An antibody Fv against a cupin domain-containing protein

The chemical problem at this site was one of mixed charge. The target, a cupin domain-containing protein from a Deltaproteobacteria bacterium, presented loops in which acidic and basic side chains lay close together, beside strands carrying lysines and a small hydrophobic patch. A binder covering such a surface has to replace the water around those charged groups with suitable partners.

Target sequence: MQFCRIYTGGDGKSYFEELDQREGSKFFLTSLAVKALIFKNDMNREDLHRWHTAPRRQWCITLSGSVEIGVGDGTVRTFGPGDVFLAEDVTGQGHTAKPKNWIRAFGHLE

Starting Fv: VH: EVQLVESGGGLVQPGGSLRLSCAASEFTIRGDEMSWVRQAPGKGLEWVSVIKSDDSTYYADSVKGRFTISRDNSKNTLYLQMNSLRAEDTGVYYCARLHGDLLKYWGQGTLVTVSS VL: DIQMTQSPSSLSASVGDRVTITCQASQDVSIFLNWYQQKPGKAPKLLIFDIDTLQTGVPSRFSASGSGTDFTFTISSLQPEDIATYYCHQNLNEVTTFGQGTRLEIK

This is the structural model for those sequences.
Amino acid sequence: MQFCRIYTGGDGKSYFEELDQREGSKFFLTSLAVKALIFKNDMNREDLHRWHTAPRRQWCITLSGSVEIGVGDGTVRTFGPGDVFLAEDVTGQGHTAKPKNWIRAFGHLE
Amino acid sequence: EVQLVESGGGLVQPGGSLRLSCAASEFTIRGDEMSWVRQAPGKGLEWVSVIKSDDSTYYADSVKGRFTISRDNSKNTLYLQMNSLRAEDTGVYYCARLHGDLLKYWGQGTLVTVSS
Amino acid sequence: DIQMTQSPSSLSASVGDRVTITCQASQDVSIFLNWYQQKPGKAPKLLIFDIDTLQTGVPSRFSASGSGTDFTFTISSLQPEDIATYYCHQNLNEVTTFGQGTRLEIK
């Protein structure tokens, strides 16, 4: 399972950071508050291919299909069903997203 | 730095038509989500219309059937076609860019005056 | 369309005062309630979104709370630069609406 966050570095570029998925770690066996759970179908979203910031801090869980996420250091990762990322790059250059029949759940953070 | 510049405002008689433009820079409007918001003199903000990423459009009840939001991706420009104008349509018209369904980037507005 | 009712319509306060503005929605808007500031002659500016999250660069003296249909916006210690009109805004669906605004003045 991919379990990472996307954040803005000191240079204004986005980066991936691995999140700890061991049992008992911060995100496992700990309740996580979200303001809302939202389901989206992004099959027709061309605007995501361009560089953009996260609109807010949010969890993203891929339910079906996939998305290819590119970040500022040139790293590209593909997230499929069951993969999770926390989008926290609300400033700076942001990331690119290339969905392929992508159905996802968002958890909006505060 | 996102920049939005409205133009096309002016004086028009009741029943007339006017087309507003919003030139976008530093981002591409293709597939983006954008809105018009207006403000009558001395009054509050009134949301007018949105164009969504899939080109679906939505309107406030007060303008439905009379106003049309559209875009020209080759000119990177948003439009508001206003037909059958009324005195109550008088105001400053702002274009705005949405990010995460929030009106985050605003132009400086263009004045529309509808009077005899 | 969802109706948003702000109170008061206008407000006069002194520098350093705590200022409170309320907003009531005609139906439950979940978390989709935001606050905008508009200074005279300027375009509006997003201050607070998703009930209580401050937009980047917004001073910590601004805060908000609420749920469902009843929402509150607060300036903890009023500053001269806070002279503006404040609007609540709901974005539950594609058709969104503003409150009528609250004009804030300094005594």

Binder residues carry H: for the heavy chain or L: for the light chain, and target residues have no prefix. Numbering runs sequentially along each chain and follows no antibody scheme. The structures and every shift in binding came from computation, with nothing measured. Each trial was made on, and compared with, the best design so far, called the parent.

Trial 1. H:R30→S was predicted to bind more weakly. In the parent, this CDR-H1 arginine made a backbone hydrogen bond to R50 in a target loop. The serine variant could not be placed reliably on the target, so its contacts offered no explanation, and the starting design remained the parent.

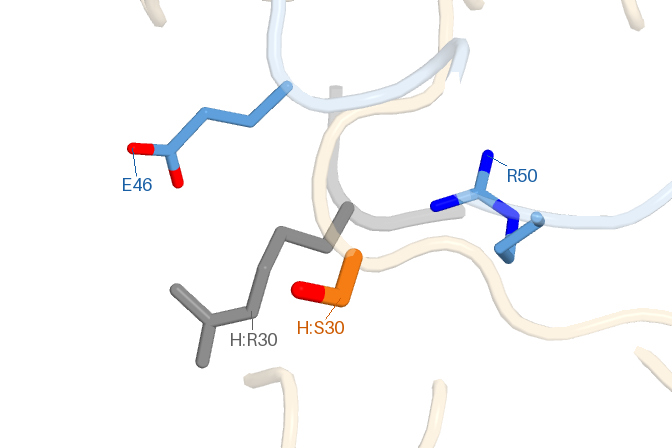
H:R30→S is shown with the old side chain in gray, the new one in orange, and target residues E46 and R50 in blue. Throughout, dashed lines are the polar contacts of just the one model drawn; the text follows the consensus of the predictions, so the two can differ.

Trial 2. With H:D32→A, predicted binding improved. The CDR-H1 aspartate had sat near the like-charged D47, whereas alanine packed against that residue, probably relieving a repulsion. Nearby contacts shifted too: H:T28 left R50 for D47, while H:R30 settled against E46 and formed a main-chain hydrogen bond with D47. H:H99 lost its packing with T53. This variant became the parent.

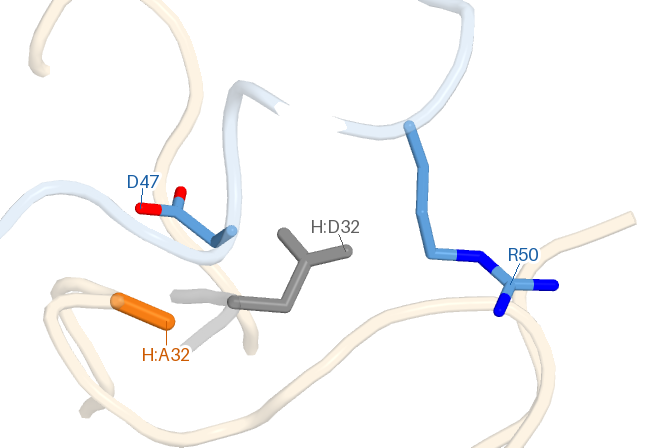
H:D32→A is shown with target residues D47 and R50.

Trial 3. H:R30→S, now made alongside H:A32, gave a better predicted binder. Serine exchanged the arginine's salt bridge with E46 for a hydrogen bond, keeping both the packing on E46 and the main-chain bond to D47, although H:T28 no longer lay against D47. The contrast with trial 1 suggested that serine suited this position only once the loop had engaged these acidic residues. The replacement was kept.

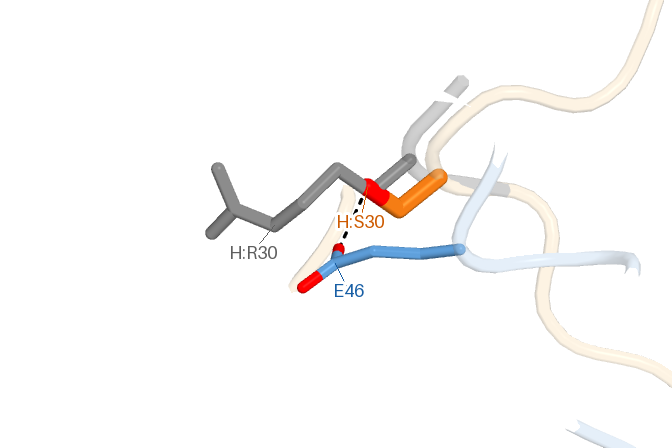
H:R30→S is shown beside target residue E46.

Trial 4. H:L102→Q made the modelled interaction weaker. Both side chains, in CDR-H3, only grazed R56, so the contacts did not account for the loss. Leucine stayed.

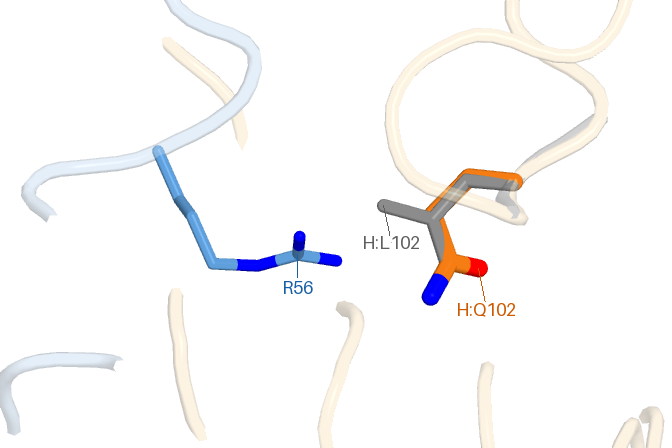
H:L102→Q is shown near target residue R56.

Trial 5. H:I29→L + L:I31→V was predicted to bind much more tightly. Neither residue at H:29, in CDR-H1, made a lasting contact with the target. In CDR-L1, the isoleucine had rested on A36, and the smaller valine rested on its strand neighbour K35. H:T28 also regained its packing against D47. A better seating of either loop was plausible, but the gain could not be assigned to one replacement. Both were carried forward.

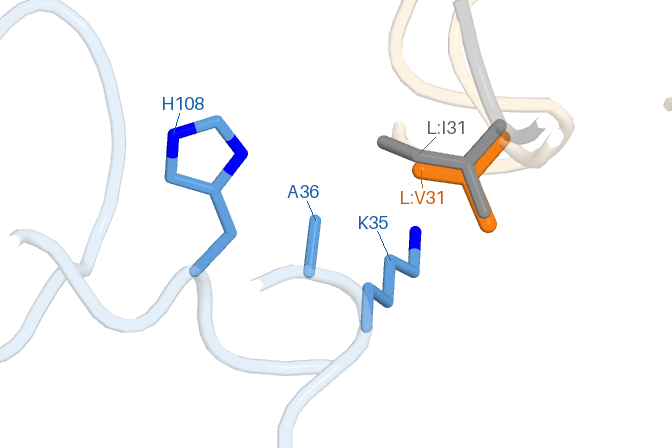
L:I31→V is shown with target residues K35, A36 and H108.

Trial 6. H:F27→M + H:S30→P left predicted binding essentially unchanged. Methionine, like phenylalanine, only brushed R50. Proline gave up the serine's hydrogen bond to E46 but preserved the packing there and the main-chain bond with D47. The hydroxyl therefore seemed dispensable, unless the methionine compensated for its loss. The parent was retained.

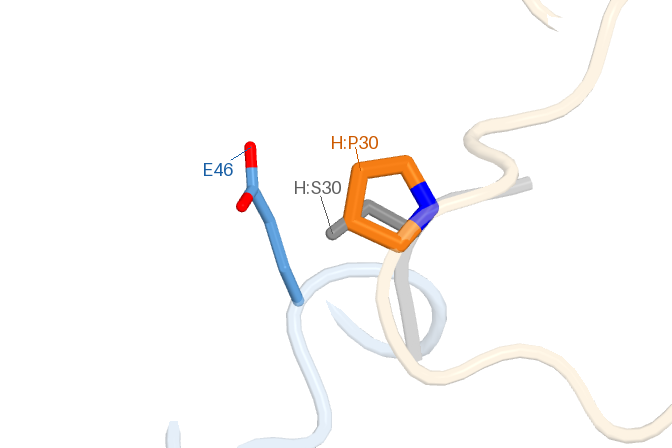
H:S30→P is shown beside target residue E46.

Trial 7. H:E33→D + L:T56→Y was expected to be a far weaker binder. The shorter acid in CDR-H1 no longer approached the like-charged D42, and tyrosine in CDR-L2 lay against T91 as threonine had. The larger changes were in CDR-H3. H:D101 switched its salt bridge from K40 to R56, and the hydrogen bonds from H:G100 to R56 and from H:K104 to the P55 backbone disappeared, although H:H99 gained packing with T53. This rearrangement probably cost more than any relief of repulsion returned, and the pair was dropped.

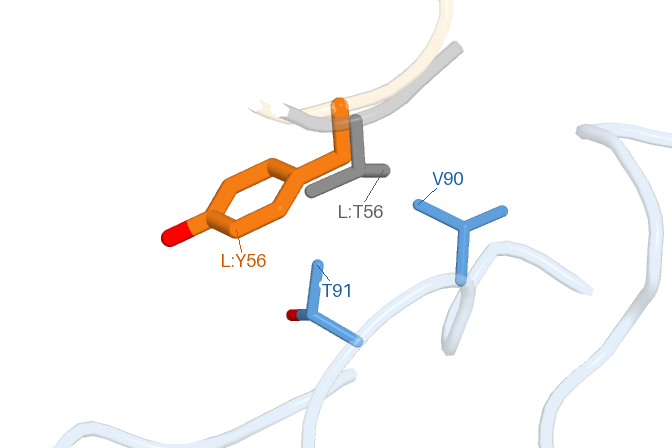
L:T56→Y is shown with target residues V90 and T91.

Trial 8. After L:T96→Q, the modelled interaction was about as strong as before. This CDR-L3 position had no persistent contact with the target as either threonine or glutamine, and the replacement was not adopted.

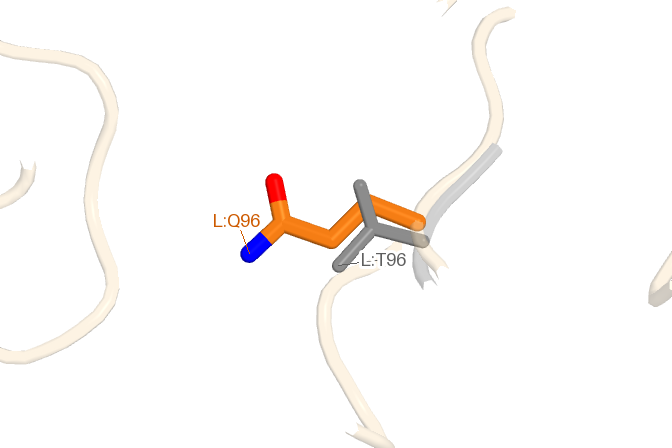
L:T96→Q is shown with no target residue close enough to draw.

Trial 9. H:G100→A sharply reduced predicted binding. The CDR-H3 glycine had hydrogen-bonded to R56 through its backbone, and the alanine variant yielded no dependable model of the complex. Glycine fits tight spaces and allows backbone angles that are costly for other residues, so the added methyl may have crowded or strained the loop. Glycine stayed.

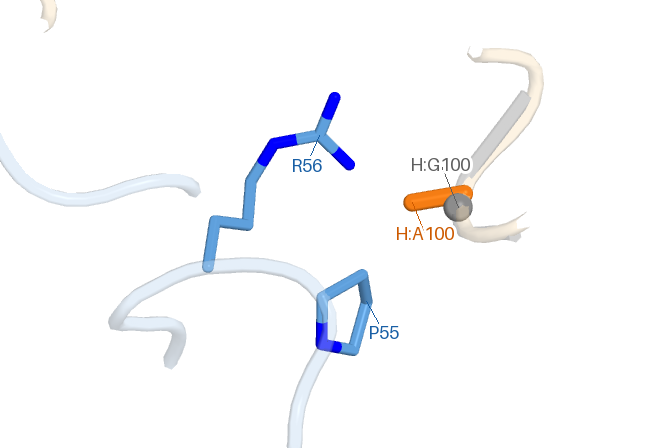
H:G100→A is laid onto the parent's pose, with target residues P55 and R56.

Trial 10. L:T56→Y alone was predicted to bind about as tightly as the parent. Either side chain packed against T91, and the easing of H:K52 away from the like-charged K40 brought no evident benefit. This pointed to H:E33→D as the likely cause of the loss in trial 7, alone or in combination with the tyrosine. The parent stood.

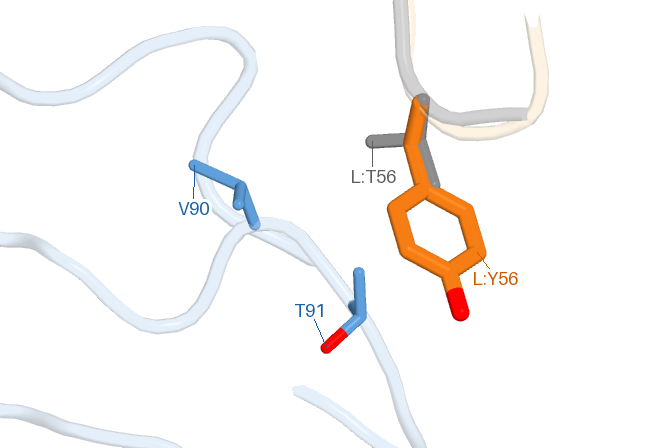
L:T56→Y is shown next to target residues V90 and T91.

Trial 11. L:N91→Q made no appreciable difference to predicted binding. Lengthening this CDR-L3 amide by a methylene still left it without a stable target contact, so asparagine was retained.

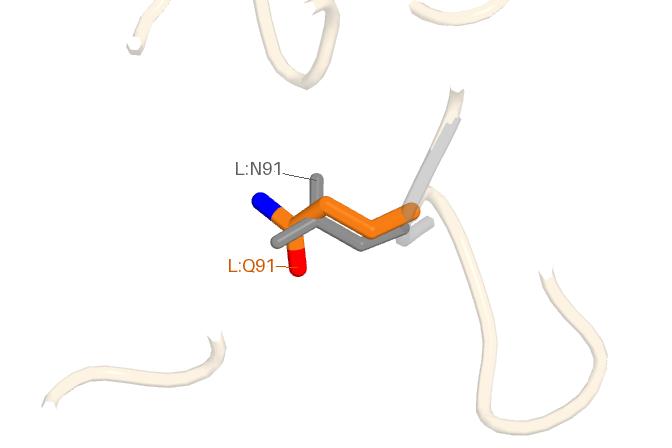
L:N91→Q is shown without target residues, as none lay near enough.

Trial 12. H:A32→D + L:N91→S gave a much poorer predicted binder. In the parent, the alanine packed against D47 and the asparagine had no regular partner on the target, while the variant had no trustworthy binding pose. Returning a carboxylate to the vicinity of D47 was the likelier cause, in line with trial 2, although the serine was not tested alone. Neither replacement was kept.

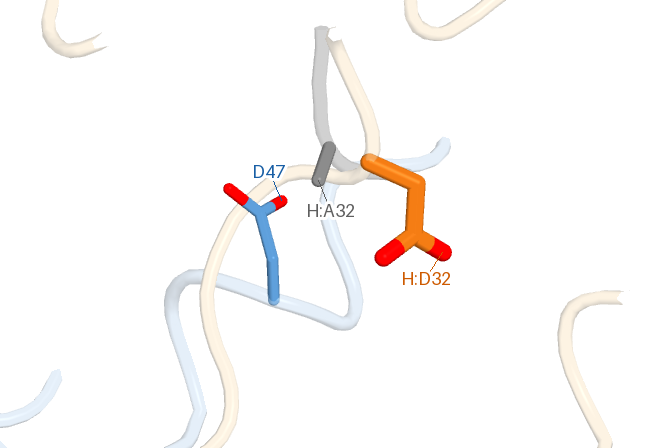
H:A32→D is overlaid on the parent's pose beside target residue D47.

Trial 13. With H:L102→M + L:T56→Y, predicted binding was about the same. Methionine lay against P55 and R56, where leucine had only skimmed R56. Tyrosine again kept the contact with T91, and H:K52 was again no longer close to K40. The extra packing brought no clear advantage, and the parent was left as it was.

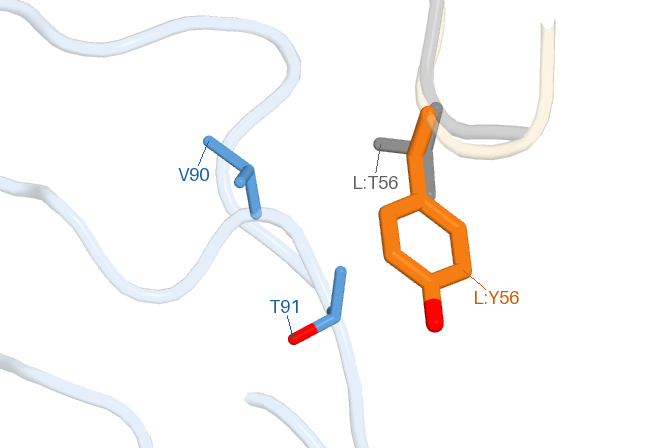
L:T56→Y is shown alongside target residues V90 and T91.

Trial 14. The modelled interaction became far weaker with H:D101→Y. This CDR-H3 aspartate had formed a salt bridge with K40 on a target strand, and the tyrosine variant could not be positioned with confidence. Loss of the charge pair, the bulk of the ring, or both could have been responsible. Aspartate stayed.

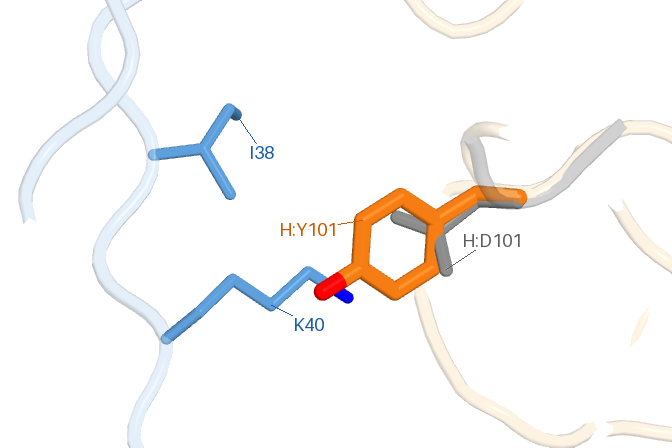
H:D101→Y is laid onto the parent's pose, with target residues I38 and K40.

Trial 15. H:H99→A + L:T56→S was predicted to bind much more weakly. The CDR-H3 histidine had hydrogen-bonded to the T53 backbone and rested on P55, while the threonine had touched T91. No reliable complex emerged for the variant. Because L:56 had tolerated tyrosine, loss of the imidazole seemed the more probable cause, but the replacements were not separated. Both were discarded.

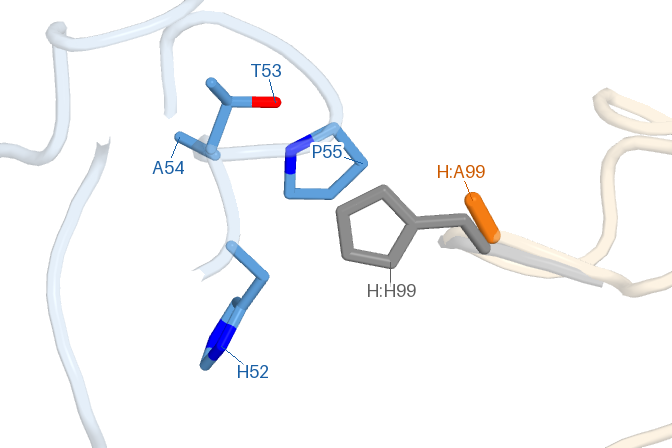
H:H99→A is overlaid on the parent's pose, with target residues H52, T53, A54 and P55.

The best design was the one made in trial 5, carrying H:I29→L + H:R30→S + H:D32→A + L:I31→V. It was expected to be a far stronger binder than the starting Fv, although its interface was modelled with only moderate confidence.

Final Fv: VH: EVQLVESGGGLVQPGGSLRLSCAASEFTLSGAEMSWVRQAPGKGLEWVSVIKSDDSTYYADSVKGRFTISRDNSKNTLYLQMNSLRAEDTGVYYCARLHGDLLKYWGQGTLVTVSS VL: DIQMTQSPSSLSASVGDRVTITCQASQDVSVFLNWYQQKPGKAPKLLIFDIDTLQTGVPSRFSASGSGTDFTFTISSLQPEDIATYYCHQNLNEVTTFGQGTRLEIK

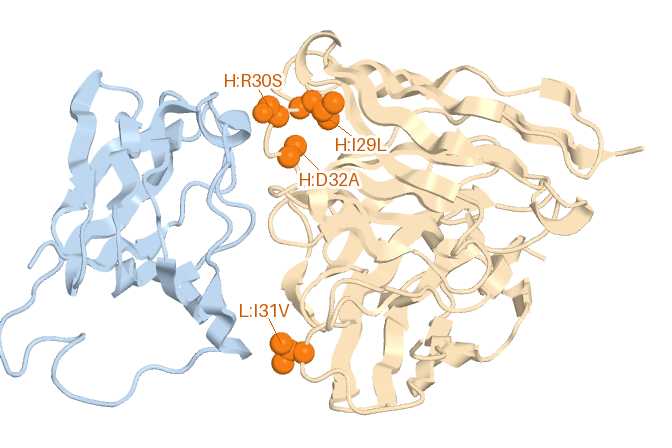
The final complex is shown with the target in pale blue, the binder in pale orange, and the side chains that differ from the start as orange spheres.

Against the acidic E46 and D47, the predictions favored a small, neutral side chain at H:32. With alanine there, they preferred serine to arginine at H:30, and proline also appeared to be tolerated. Across K40 and the loop from T53 to R56, they favored the original CDR-H3: glycine at H:100, aspartate at H:101, probably histidine at H:99, and a hydrophobic residue over glutamine at H:102. H:L29 and L:V31 were favored as a pair.

In the final model, the light chain covered A36 and I38 with the aromatic L:F32, and met R56 and K35 with the acids L:D50 and L:D52, although these positions were never varied. Larger side chains at L:56, L:91 and L:96 gained nothing. The predictions argued against an acid facing D47, added bulk at H:100, an aromatic in place of the acid opposite K40, and probably a shorter side chain at H:33.